Scientist: The target is a bacterial thioesterase domain-containing protein: MTIKEFFKNDRYAALSGVELLEAAPGAAKARMEVRDMHLNAGNVVQGGAIFTLADLTFGAAVNAYGNWAVSVETSIRYFQGVSTGTLFAEARAVHVHRKLATFEVTVTNEKEELIALFTATAYRKKNVLPFA

The starting antibody Fv is: VH: EVQLQESGPSLVKPSQTLSLTCSVTGDSITRRMWSWIRKFPGNKLEYMGYIRFSGRAIYHPSLKSRISITRDTSKNQYYLQLNSVTTEDTATYYCASGRGTVWGAGTTVTVSS VL: DIVLTQSPATLSVTPGDSVSLSCRASQSNSDALHWYQQKSHESPRLLIKYVSERQSGIPSRFSGSGSGTDFTLSINSVETEDFGMYFCQQDSFDRNTFGGGTKLEIK

The predicted pose of the binder on its target:
């Protein structure tokens, strides 16, 4: 089972249309096409949808080390609204220890403009994932 | 509308440092990532590296020991330094938005005695 | 390292012909494969991102397909403005590499 196949089982991210493009230890890329279901009452993408894209991408990058990891803390900053097109996320490790890992995820639009910045710390368990 | 303009020397001697400037107009350089790409004689392209939103640069491993990409947000410019050049570094150098979305016109640099 | 092999190296065609340009990766788990055109005396132009996403302003006669290690750029009914060099790029984290190019030229 590949890491891409494994993350297709994230039902909430799949419902939101998040597609994992690439994952490796400490790095991942994903995209999400903006659909009507993502829009808030003001007709811009709801912050939770952007968070879902960033969170899946973070999860792929941290779990690509081969051990199950769970989020301890996440934070997101939104820089501009989006109403159409495709959003792209890229996760990169900031610092990785045996038990704790810190990541940054940038979310960009089709013009490569920064839409949001997501950060997270994960706790790395001893449990081994099936794609490791 | 993002526009990029390369500037710098057209001739550099072997063993010296090649320094190039990319001037960006039409957007703040902090809102995108920016890259350097070169084209060798014979039409071969090489991706050299890019600078991220944070100002942290990522380099192609083959150049990592001698390349530096930096930026100056107050001038809306970013820079390439390539140390210890040889004649094999003769190429047309391009700056580009992101990892290759919009390209500058390019500047040809010859490394020769 | 990921090596991108483009074939053929040169493709001679008559305007109106439909063509396919091949890009084969030595390994890949990624659909971050992009296509560029470079005409004589011009800078490269991004045509297609992520295998198949045609960029704004690119004519519909250009399309991309493929997965895994095998990728194709198709041009339906080549026009005289289409002659030039075509490059594929693998955009993978710390490693961004270009193929050797395919020259599309008039027969």
């Amino acid at each position: 089972m590949t890491i891409k196949e494994f993350f297709k089982n994230d039902r909430y991210a799949a419902l939101s249309g998040v597609e994992l493009l690439e994952a490796a230890p400490g790095a991942a890329k994903a995209r999400m096409e903006v659909r009507d279901m993502h829009l808030n009452a003001g007709n811009v993408v709801q912050g939770g949808a952007i968070f879902t894209l960033a969170d899946l991408t973070f999860g792929a990058a941290v779990n690509a080390y081969g051990n199950w990891a769970v989020s301890v803390e996440t934070s997101i900053r939104y820089f501009q609204g989006v109403s159409t097109g495709t959003l792209f996320a890229e996760a990169r490790a900031v610092h990785v220890h045996r038990k704790l890992a810190t990541f940054e995820v940038t979310v960009t639009n089709e013009k490569e403009e920064l839409i949001a910045l997501f950060t997270a710390t994960a706790y790395r368990k001893k449990n081994v994932l099936p794609f490791a | 509308e993002v526009q990029l303009q390369e500037s710098g020397p057209s001739l550099v001697k072997p063993s010296q440092t090649l320094s190039l400037t990319c001037s960006v107009t039409g957007d703040s350089i902090t809102r995108r990532m920016w890259s350097w790409i070169r084209k060798f004689p014979g039409n071969k392209l090489e991706y050299m590296g890019y600078i991220r939103f944070s100002g942290r640069a990522i380099y192609h491993p083959s150049l990592k020991s001698r390349i530096s990409i930096t930026r100056d947000t107050s001038k809306n410019q970013y820079y390439l330094q390539l140390n210890s050049v040889t004649t094999e570094d003769t190429a047309t150098y391009y700056c580009a938005s992101g990892r290759g979305t919009v390209w500058g016109a390019g500047t040809t640099v010859t490394v020769s005695s | 390292d990921i090596v991108l092999t483009q074939s053929p190296a040169t493709l001679s065609v008559t305007p109106g012909d439909s063509v396919s340009l091949s890009c084969r990766a030595s390994q890949s788990n990624s659909d971050a494969l992009h296509w560029y055109q470079q005409k004589s005396h011009e800078s490269p132009r991004l045509l297609i991102k992520y295998v198949s996403e045609r960029q704004s302003g690119i004519p519909s006669r250009f399309s991309g397909s493929g997965s895994g290690t095998d990728f194709t750029l198709s041009i339906n009914s080549v026009e005289t403005e289409d002659f030039g060099m075509y490059f594929c790029q693998q955009d993978s984290f710390d490693r961004n590499t270009f193929g050797g190019g395919t020259k599309l030229e008039i027969k």

Colleague: All the structures and binding outcomes here are computed predictions, not assay measurements.

Scientist: Numbering sequentially along each chain, would swapping the starting design for VH Tyr50Ala/VL Phe93Tyr improve our hit?

Colleague: No, it's predicted to be a large setback. In the starting design, VL Phe93 in CDR-L3 rests against target Glu22, Ala27, Ala28 and Lys29, while VH Tyr50 in CDR-H2 grazes target Glu90 and Arg92. The variant has no reliable bound structure, so I can't trace the loss to either substitution.

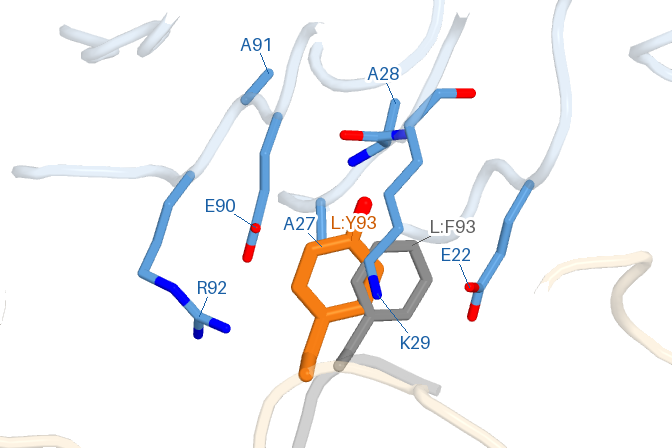
VL Phe93Tyr is shown near target Glu22, Ala27, Ala28 and Lys29, with the old side chain gray, the new one orange and target residues blue. Each close-up shows one of several predicted models, with close polar atoms joined by dashes; the description keeps to bonds found in a majority of the models.

Scientist: Would VL Tyr50Phe/Phe93Tyr compromise the binder's hold?

Colleague: Yes, the predicted hold weakens. VL position 50, in CDR-L2, still lies against target Leu21 and Phe88 without its hydroxyl. VL Tyr93 gains backbone hydrogen bonds to target Glu22 and Arg92, but its packing shifts to target Ala24 and Ala27, leaving Ala28 and Lys29. That shift may be costly, though neither substitution is isolated. The starting sequence remains the working design.

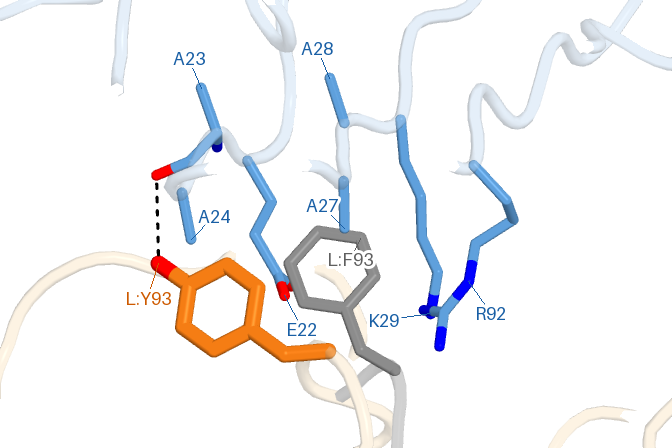
VL Phe93Tyr is shown with target Glu22, Ala24, Ala27, Lys29 and Arg92.

Scientist: Should I prioritize VL Asn29Gln when choosing binders to make?

Colleague: There's no particular reason to; predicted binding is about the same. VL Asn29, in CDR-L1, only brushes target Lys4 and Leu21, and the longer glutamine finds no lasting partner. There seems to be little to lose here, and the working design stands.

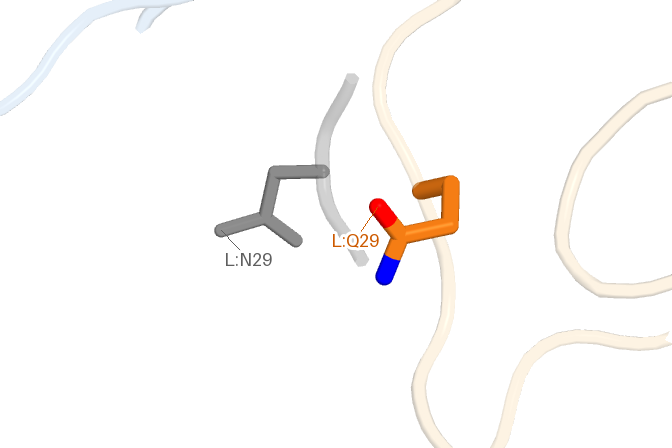
VL Asn29Gln is shown, with no target residue close enough to draw.

Scientist: Would switching to VH Phe53Asp be an improvement?

Colleague: No, the prediction is a severe setback. VH Phe53, in CDR-H2, covers target Thr106, Thr108 and Leu114, and with aspartate the binder can't be placed confidently. The leucine and the threonine methyl groups offer a nonpolar surface, which probably can't compensate a carboxylate for losing its surrounding water.

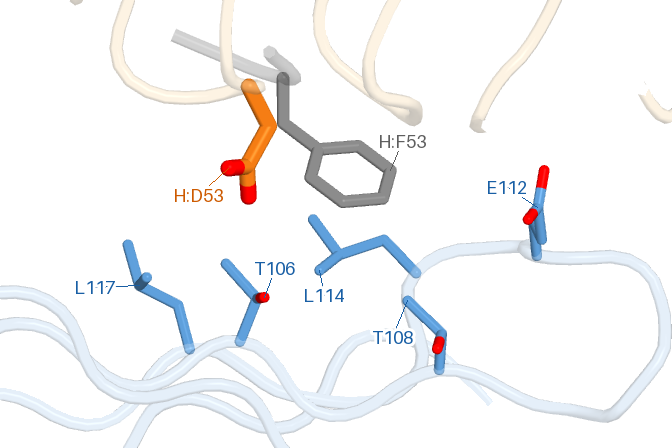
VH Phe53Asp is shown with target Thr106, Thr108 and Leu114.

Scientist: Is VH Arg31Leu likely to loosen the hold?

Colleague: Unlikely; the modelled hold stays about level. VH Arg31, in CDR-H1, hydrogen bonds to target Gln80 and forms a salt bridge with target Glu113. Leucine loses both but keeps the backbone-to-backbone hydrogen bond with target Leu114. Those side-chain contacts apparently add little, and the working design is unchanged.

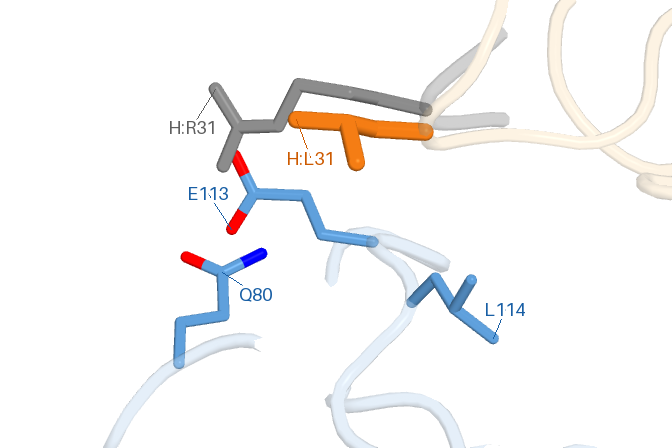
VH Arg31Leu is shown with target Gln80, Glu113 and Leu114.

Scientist: Does VL Asn29Glu deserve priority?

Colleague: Not particularly; computed binding hardly moves, so it isn't kept. Glutamate trades the asparagine's faint contacts with target Lys4 and Leu21 for a place near the similarly charged target Glu22. Any repulsion seems mild, perhaps because water screens it.

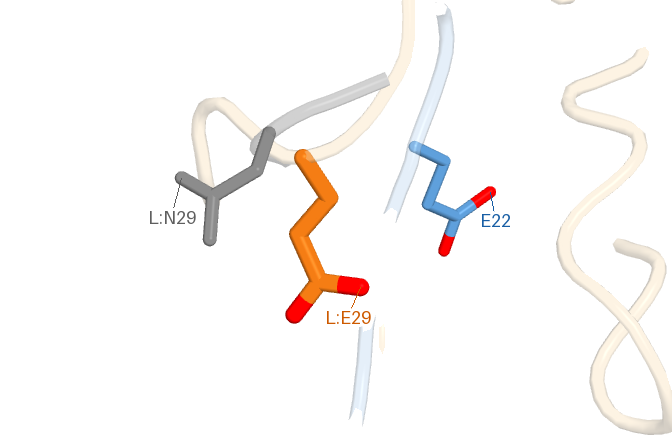
VL Asn29Glu is shown with target Glu22.

Scientist: Would VL Asp91Asn/Phe93Asp improve on the working design?

Colleague: No, a major setback is predicted. In CDR-L3, VL Asp91 makes a salt bridge and a backbone hydrogen bond with target Lys29, and VL Phe93 covers the neighboring patch. The variant yields no trustworthy complex. Neutralizing the lysine's partner could hurt, as could replacing a ring with an acid beside target Glu22, but I can't separate the two.

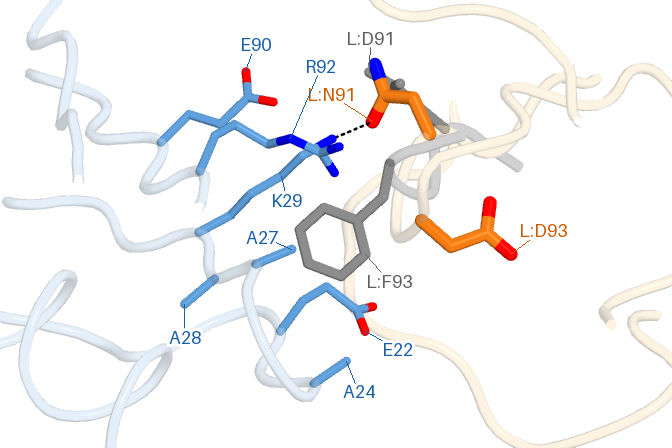
VL Asp91Asn/Phe93Asp is shown with target Glu22, Ala27, Ala28 and Lys29.

Scientist: Would VL Asp31Ser/Phe93Leu compromise the hold?

Colleague: Unlikely; the hold is predicted to tighten, and this becomes the working design. VL Asp31, in CDR-L1, sits near the like charge of target Glu19, whereas serine is neutral and just grazes target Leu21. VL Leu93 keeps the phenylalanine's packing partners, adds target Ala23, and hydrogen bonds through its backbone to target Glu22 and Arg92.

Elsewhere, VH Tyr50 gains a hydrogen bond to target Glu90 and VH Arg56 one to the backbone of target Ala93, while VL Ser30 lets go of target Glu22. Less repulsion and a better nonpolar fit could both contribute.

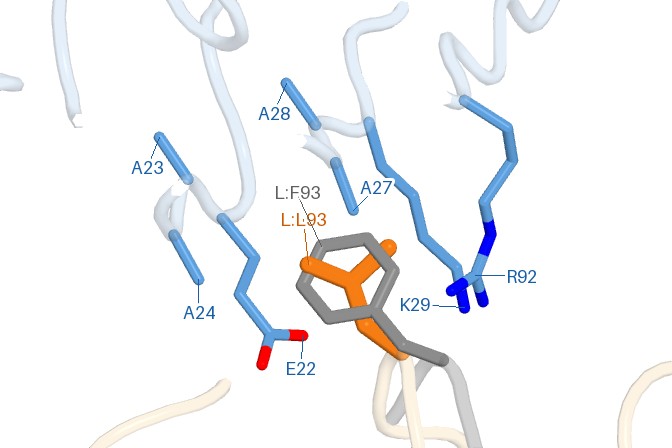
VL Phe93Leu is shown with target Glu22, Ala23, Ala27, Ala28, Lys29 and Arg92.

Scientist: Should I prioritize VH Arg31Ser/VL Asp91Glu?

Colleague: Yes; predicted binding rises greatly, and both substitutions join the working design. By now VH Arg31 only skims target Glu112, Glu113 and Leu114, and serine does likewise. VL Glu91 keeps the salt bridge to target Lys29 but loses the backbone hydrogen bond. VH Ile58 gains packing against target Arg92, and VL Tyr50 against target Arg31, while VH Arg32 loses its salt bridge to target Glu113. The longer acid may let the chains settle better, but these contacts don't clearly explain so large a gain or show which substitution supplies it.

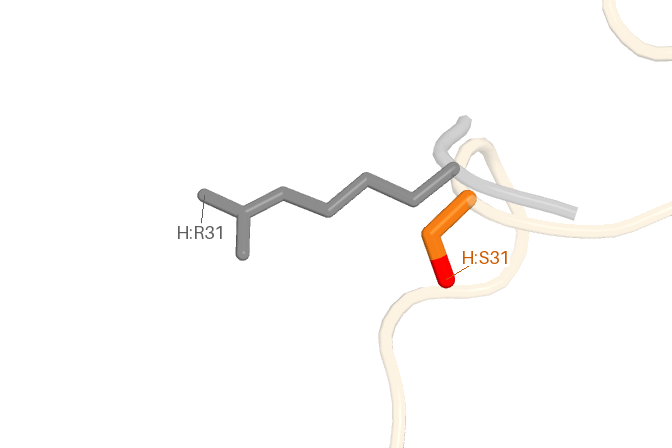
VH Arg31Ser is shown, with no target residue near enough to draw.

Scientist: Would trading the working design for VH Arg52Asp improve our hit?

Colleague: No, it's a predicted setback. VH Arg52, in CDR-H2, forms salt bridges with target Glu90 and Glu104 and leans on target Arg92 despite their shared charge. Aspartate makes no stable contact. VH Arg56 picks up a salt bridge to target Glu104, but that apparently can't replace a cation spanning both acids.

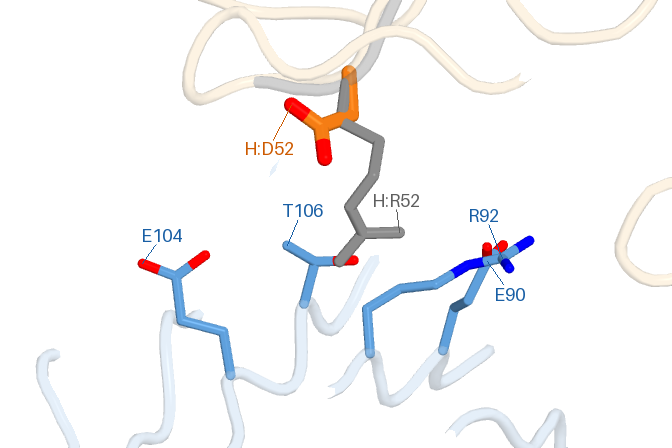
VH Arg52Asp is shown with target Glu90, Arg92 and Glu104.

Scientist: Would VH Arg52His weaken the hold?

Colleague: Yes, that's the prediction. Histidine loses both salt bridges and makes only glancing contact with target Glu90, Arg92 and Thr106. It is shorter than arginine and mostly uncharged, which suggests that avoiding an acid here isn't enough: the position seems to need reach and positive charge. VH Arg52 stays.

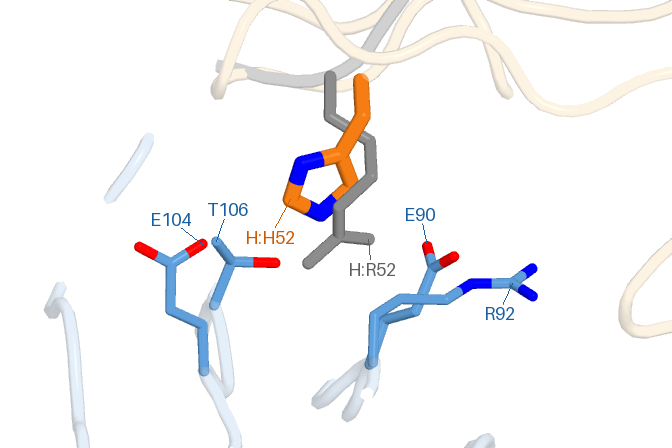
VH Arg52His is shown with target Glu90, Arg92, Glu104 and Thr106.

Scientist: Should VL Leu93Gln go high on my list?

Colleague: No, deprioritize it; computed binding falls sharply. In the working design, VL Leu93 nestles against target Glu22, Ala27, Ala28, Lys29 and Arg92. Glutamine retains the backbone hydrogen bond to target Glu22, loses the one to Arg92, and packs only against target Ala24. VH Tyr50 also loses its bond to target Glu90. A polar amide seems poorly suited to this alanine-rich patch.

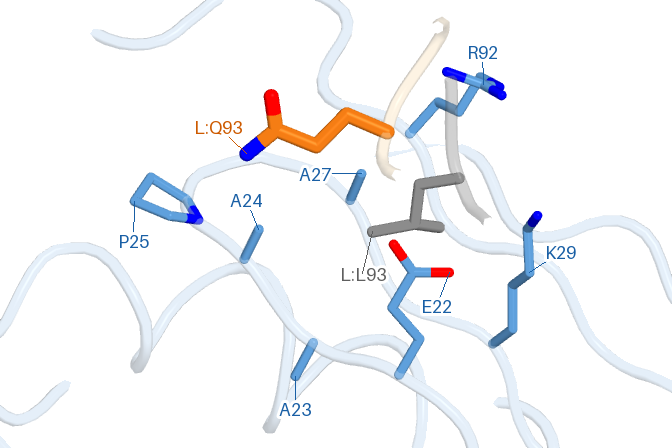
VL Leu93Gln is shown with target Glu22, Ala24, Ala27, Lys29 and Arg92.

Scientist: Would moving to VH Phe53Pro/VL Asn29Val be an improvement?

Colleague: No, it's modelled as a step back. VH Pro53 still meets target Thr106 and Leu114 but loses the phenylalanine's contact with Thr108. VL Asn29 has by now acquired a backbone hydrogen bond to target Lys4, whereas valine has no persistent contact. VL Ser92 also loses a hydrogen bond to target Glu22. Either substitution could be responsible, and neither is kept.

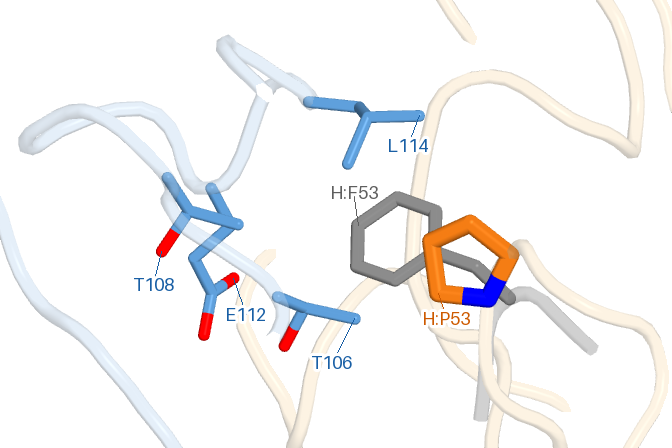
VH Phe53Pro is shown with target Thr106, Thr108 and Leu114.

Scientist: Is VH Phe53Tyr/Thr101Asp likely to compromise the hold?

Colleague: Yes, the predicted hold is far weaker. VH Tyr53 preserves the ring's packing and adds a hydrogen bond to the backbone of target Glu112. In CDR-H3, however, the hydrogen bond from VH Thr101 to that glutamate gives way to two neighboring negative charges. Repulsion is a plausible cause, though the pairing doesn't clear the tyrosine. The working design stands.

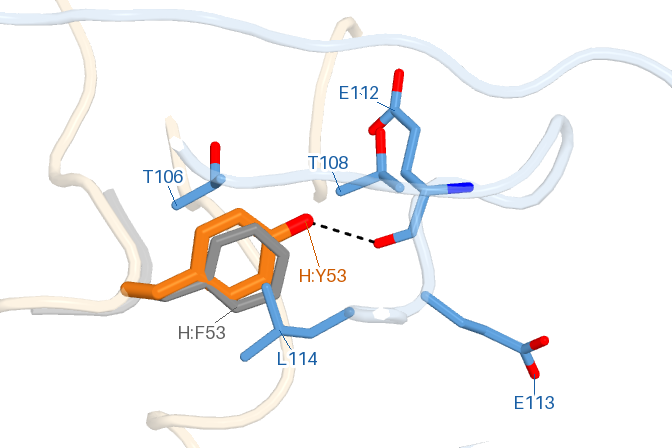
VH Phe53Tyr is shown with target Thr106, Thr108, Glu112 and Leu114.

Scientist: Should I give VH Arg56Gln priority?

Colleague: Yes; predicted binding rises, making this the working design. VH Arg56, in CDR-H2, hydrogen bonds to the backbone of target Ala93, while glutamine only lightly touches target Arg92 and Ala93. The contacts don't explain the gain. One possibility is that it helps to have less positive charge near target Arg92 and VH Arg52.

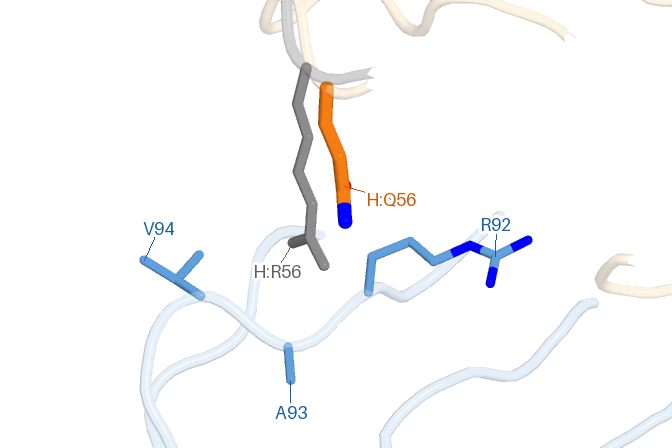
VH Arg56Gln is shown with target Arg92, Ala93 and Val94.

Scientist: Would swapping in VH Ser54Asn/VL Leu93Asn improve our hit?

Colleague: No, I'd expect a large setback. VH Ser54, in CDR-H2, scarcely reaches target Glu104, whereas VL Leu93 fits against target Glu22 through Ala24 and Ala27 through Lys29. No dependable bound arrangement emerges for the variant. That agrees with the result for glutamine at VL position 93, although VH Asn54 may contribute too.

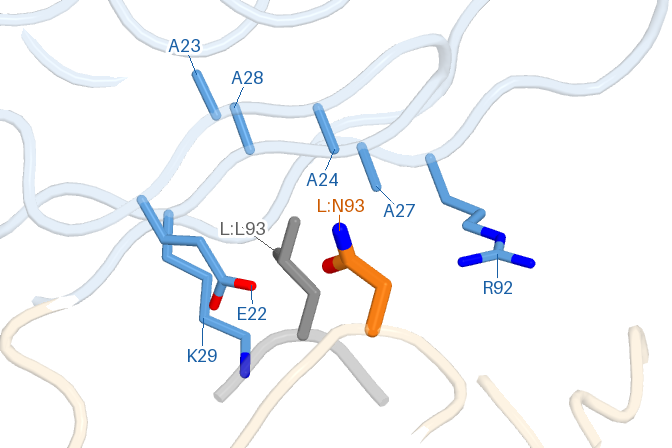
VL Leu93Asn is shown with target Glu22, Ala23, Ala24, Ala27, Ala28 and Lys29.

Scientist: Would VH Arg52Trp/Phe53Pro loosen the hold?

Colleague: Yes, it's predicted to loosen greatly. VH Trp52 spreads over target Glu90, Ala91, Arg92, Glu104 and Thr106 but can't form the arginine's salt bridges. VH Pro53 retains only target Leu114 from the phenylalanine's patch, and VH Ser97 and Gly98 lose their hydrogen bonds to target Glu112. The tryptophan's broad contact apparently doesn't repay these combined losses, so neither substitution is carried forward.

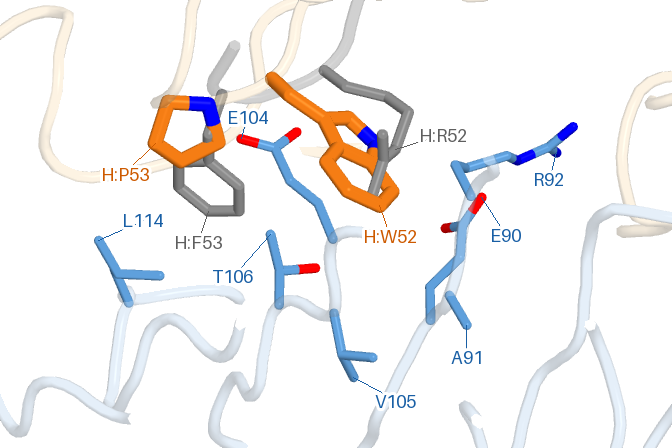
VH Arg52Trp/Phe53Pro is shown with target Glu90, Arg92, Glu104, Thr106 and Leu114.

Scientist: Which design is best overall?

Colleague: The one carrying VH Arg31Ser/Arg56Gln and VL Asp31Ser/Asp91Glu/Phe93Leu. It's predicted to bind far better than the start, with a confidently modelled interface. Its sequence is: VH: EVQLQESGPSLVKPSQTLSLTCSVTGDSITSRMWSWIRKFPGNKLEYMGYIRFSGQAIYHPSLKSRISITRDTSKNQYYLQLNSVTTEDTATYYCASGRGTVWGAGTTVTVSS VL: DIVLTQSPATLSVTPGDSVSLSCRASQSNSSALHWYQQKSHESPRLLIKYVSERQSGIPSRFSGSGSGTDFTLSINSVETEDFGMYFCQQESLDRNTFGGGTKLEIK

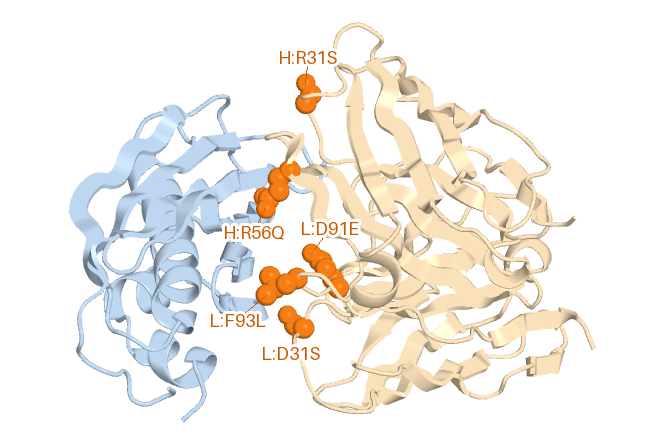
The whole final complex is shown with the target pale blue, the binder pale orange and side chains that differ from the start as orange spheres.

Scientist: What does this target want from a binder?

Colleague: The predictions favor nonpolar anchors: leucine at VL 93 on the target's alanine-rich patch between Glu22 and Lys29, and phenylalanine at VH 53 over target Thr106, Thr108 and Leu114. They also favor matched charges, with arginine at VH 52 spanning target Glu90 and Glu104, and an acid at VL 91, glutamate in the best design, facing target Lys29.

Around these, VL Tyr50 covers target Leu21, Arg31 and Phe88, and CDR-H3, including VH Thr101, hydrogen bonds to target Glu112. Neutral glutamine is preferred to arginine at VH 56. Serine appears suitable at VL 31 and VH 31, though each arrives alongside another substitution.

The predictions argue against acids or amides at VL 93, aspartate at VH 53, and giving up the arginine at VH 52. Less directly, paired substitutions caution against tyrosine at VL 93, proline at VH 53, and acids beside target Glu19 or Glu112.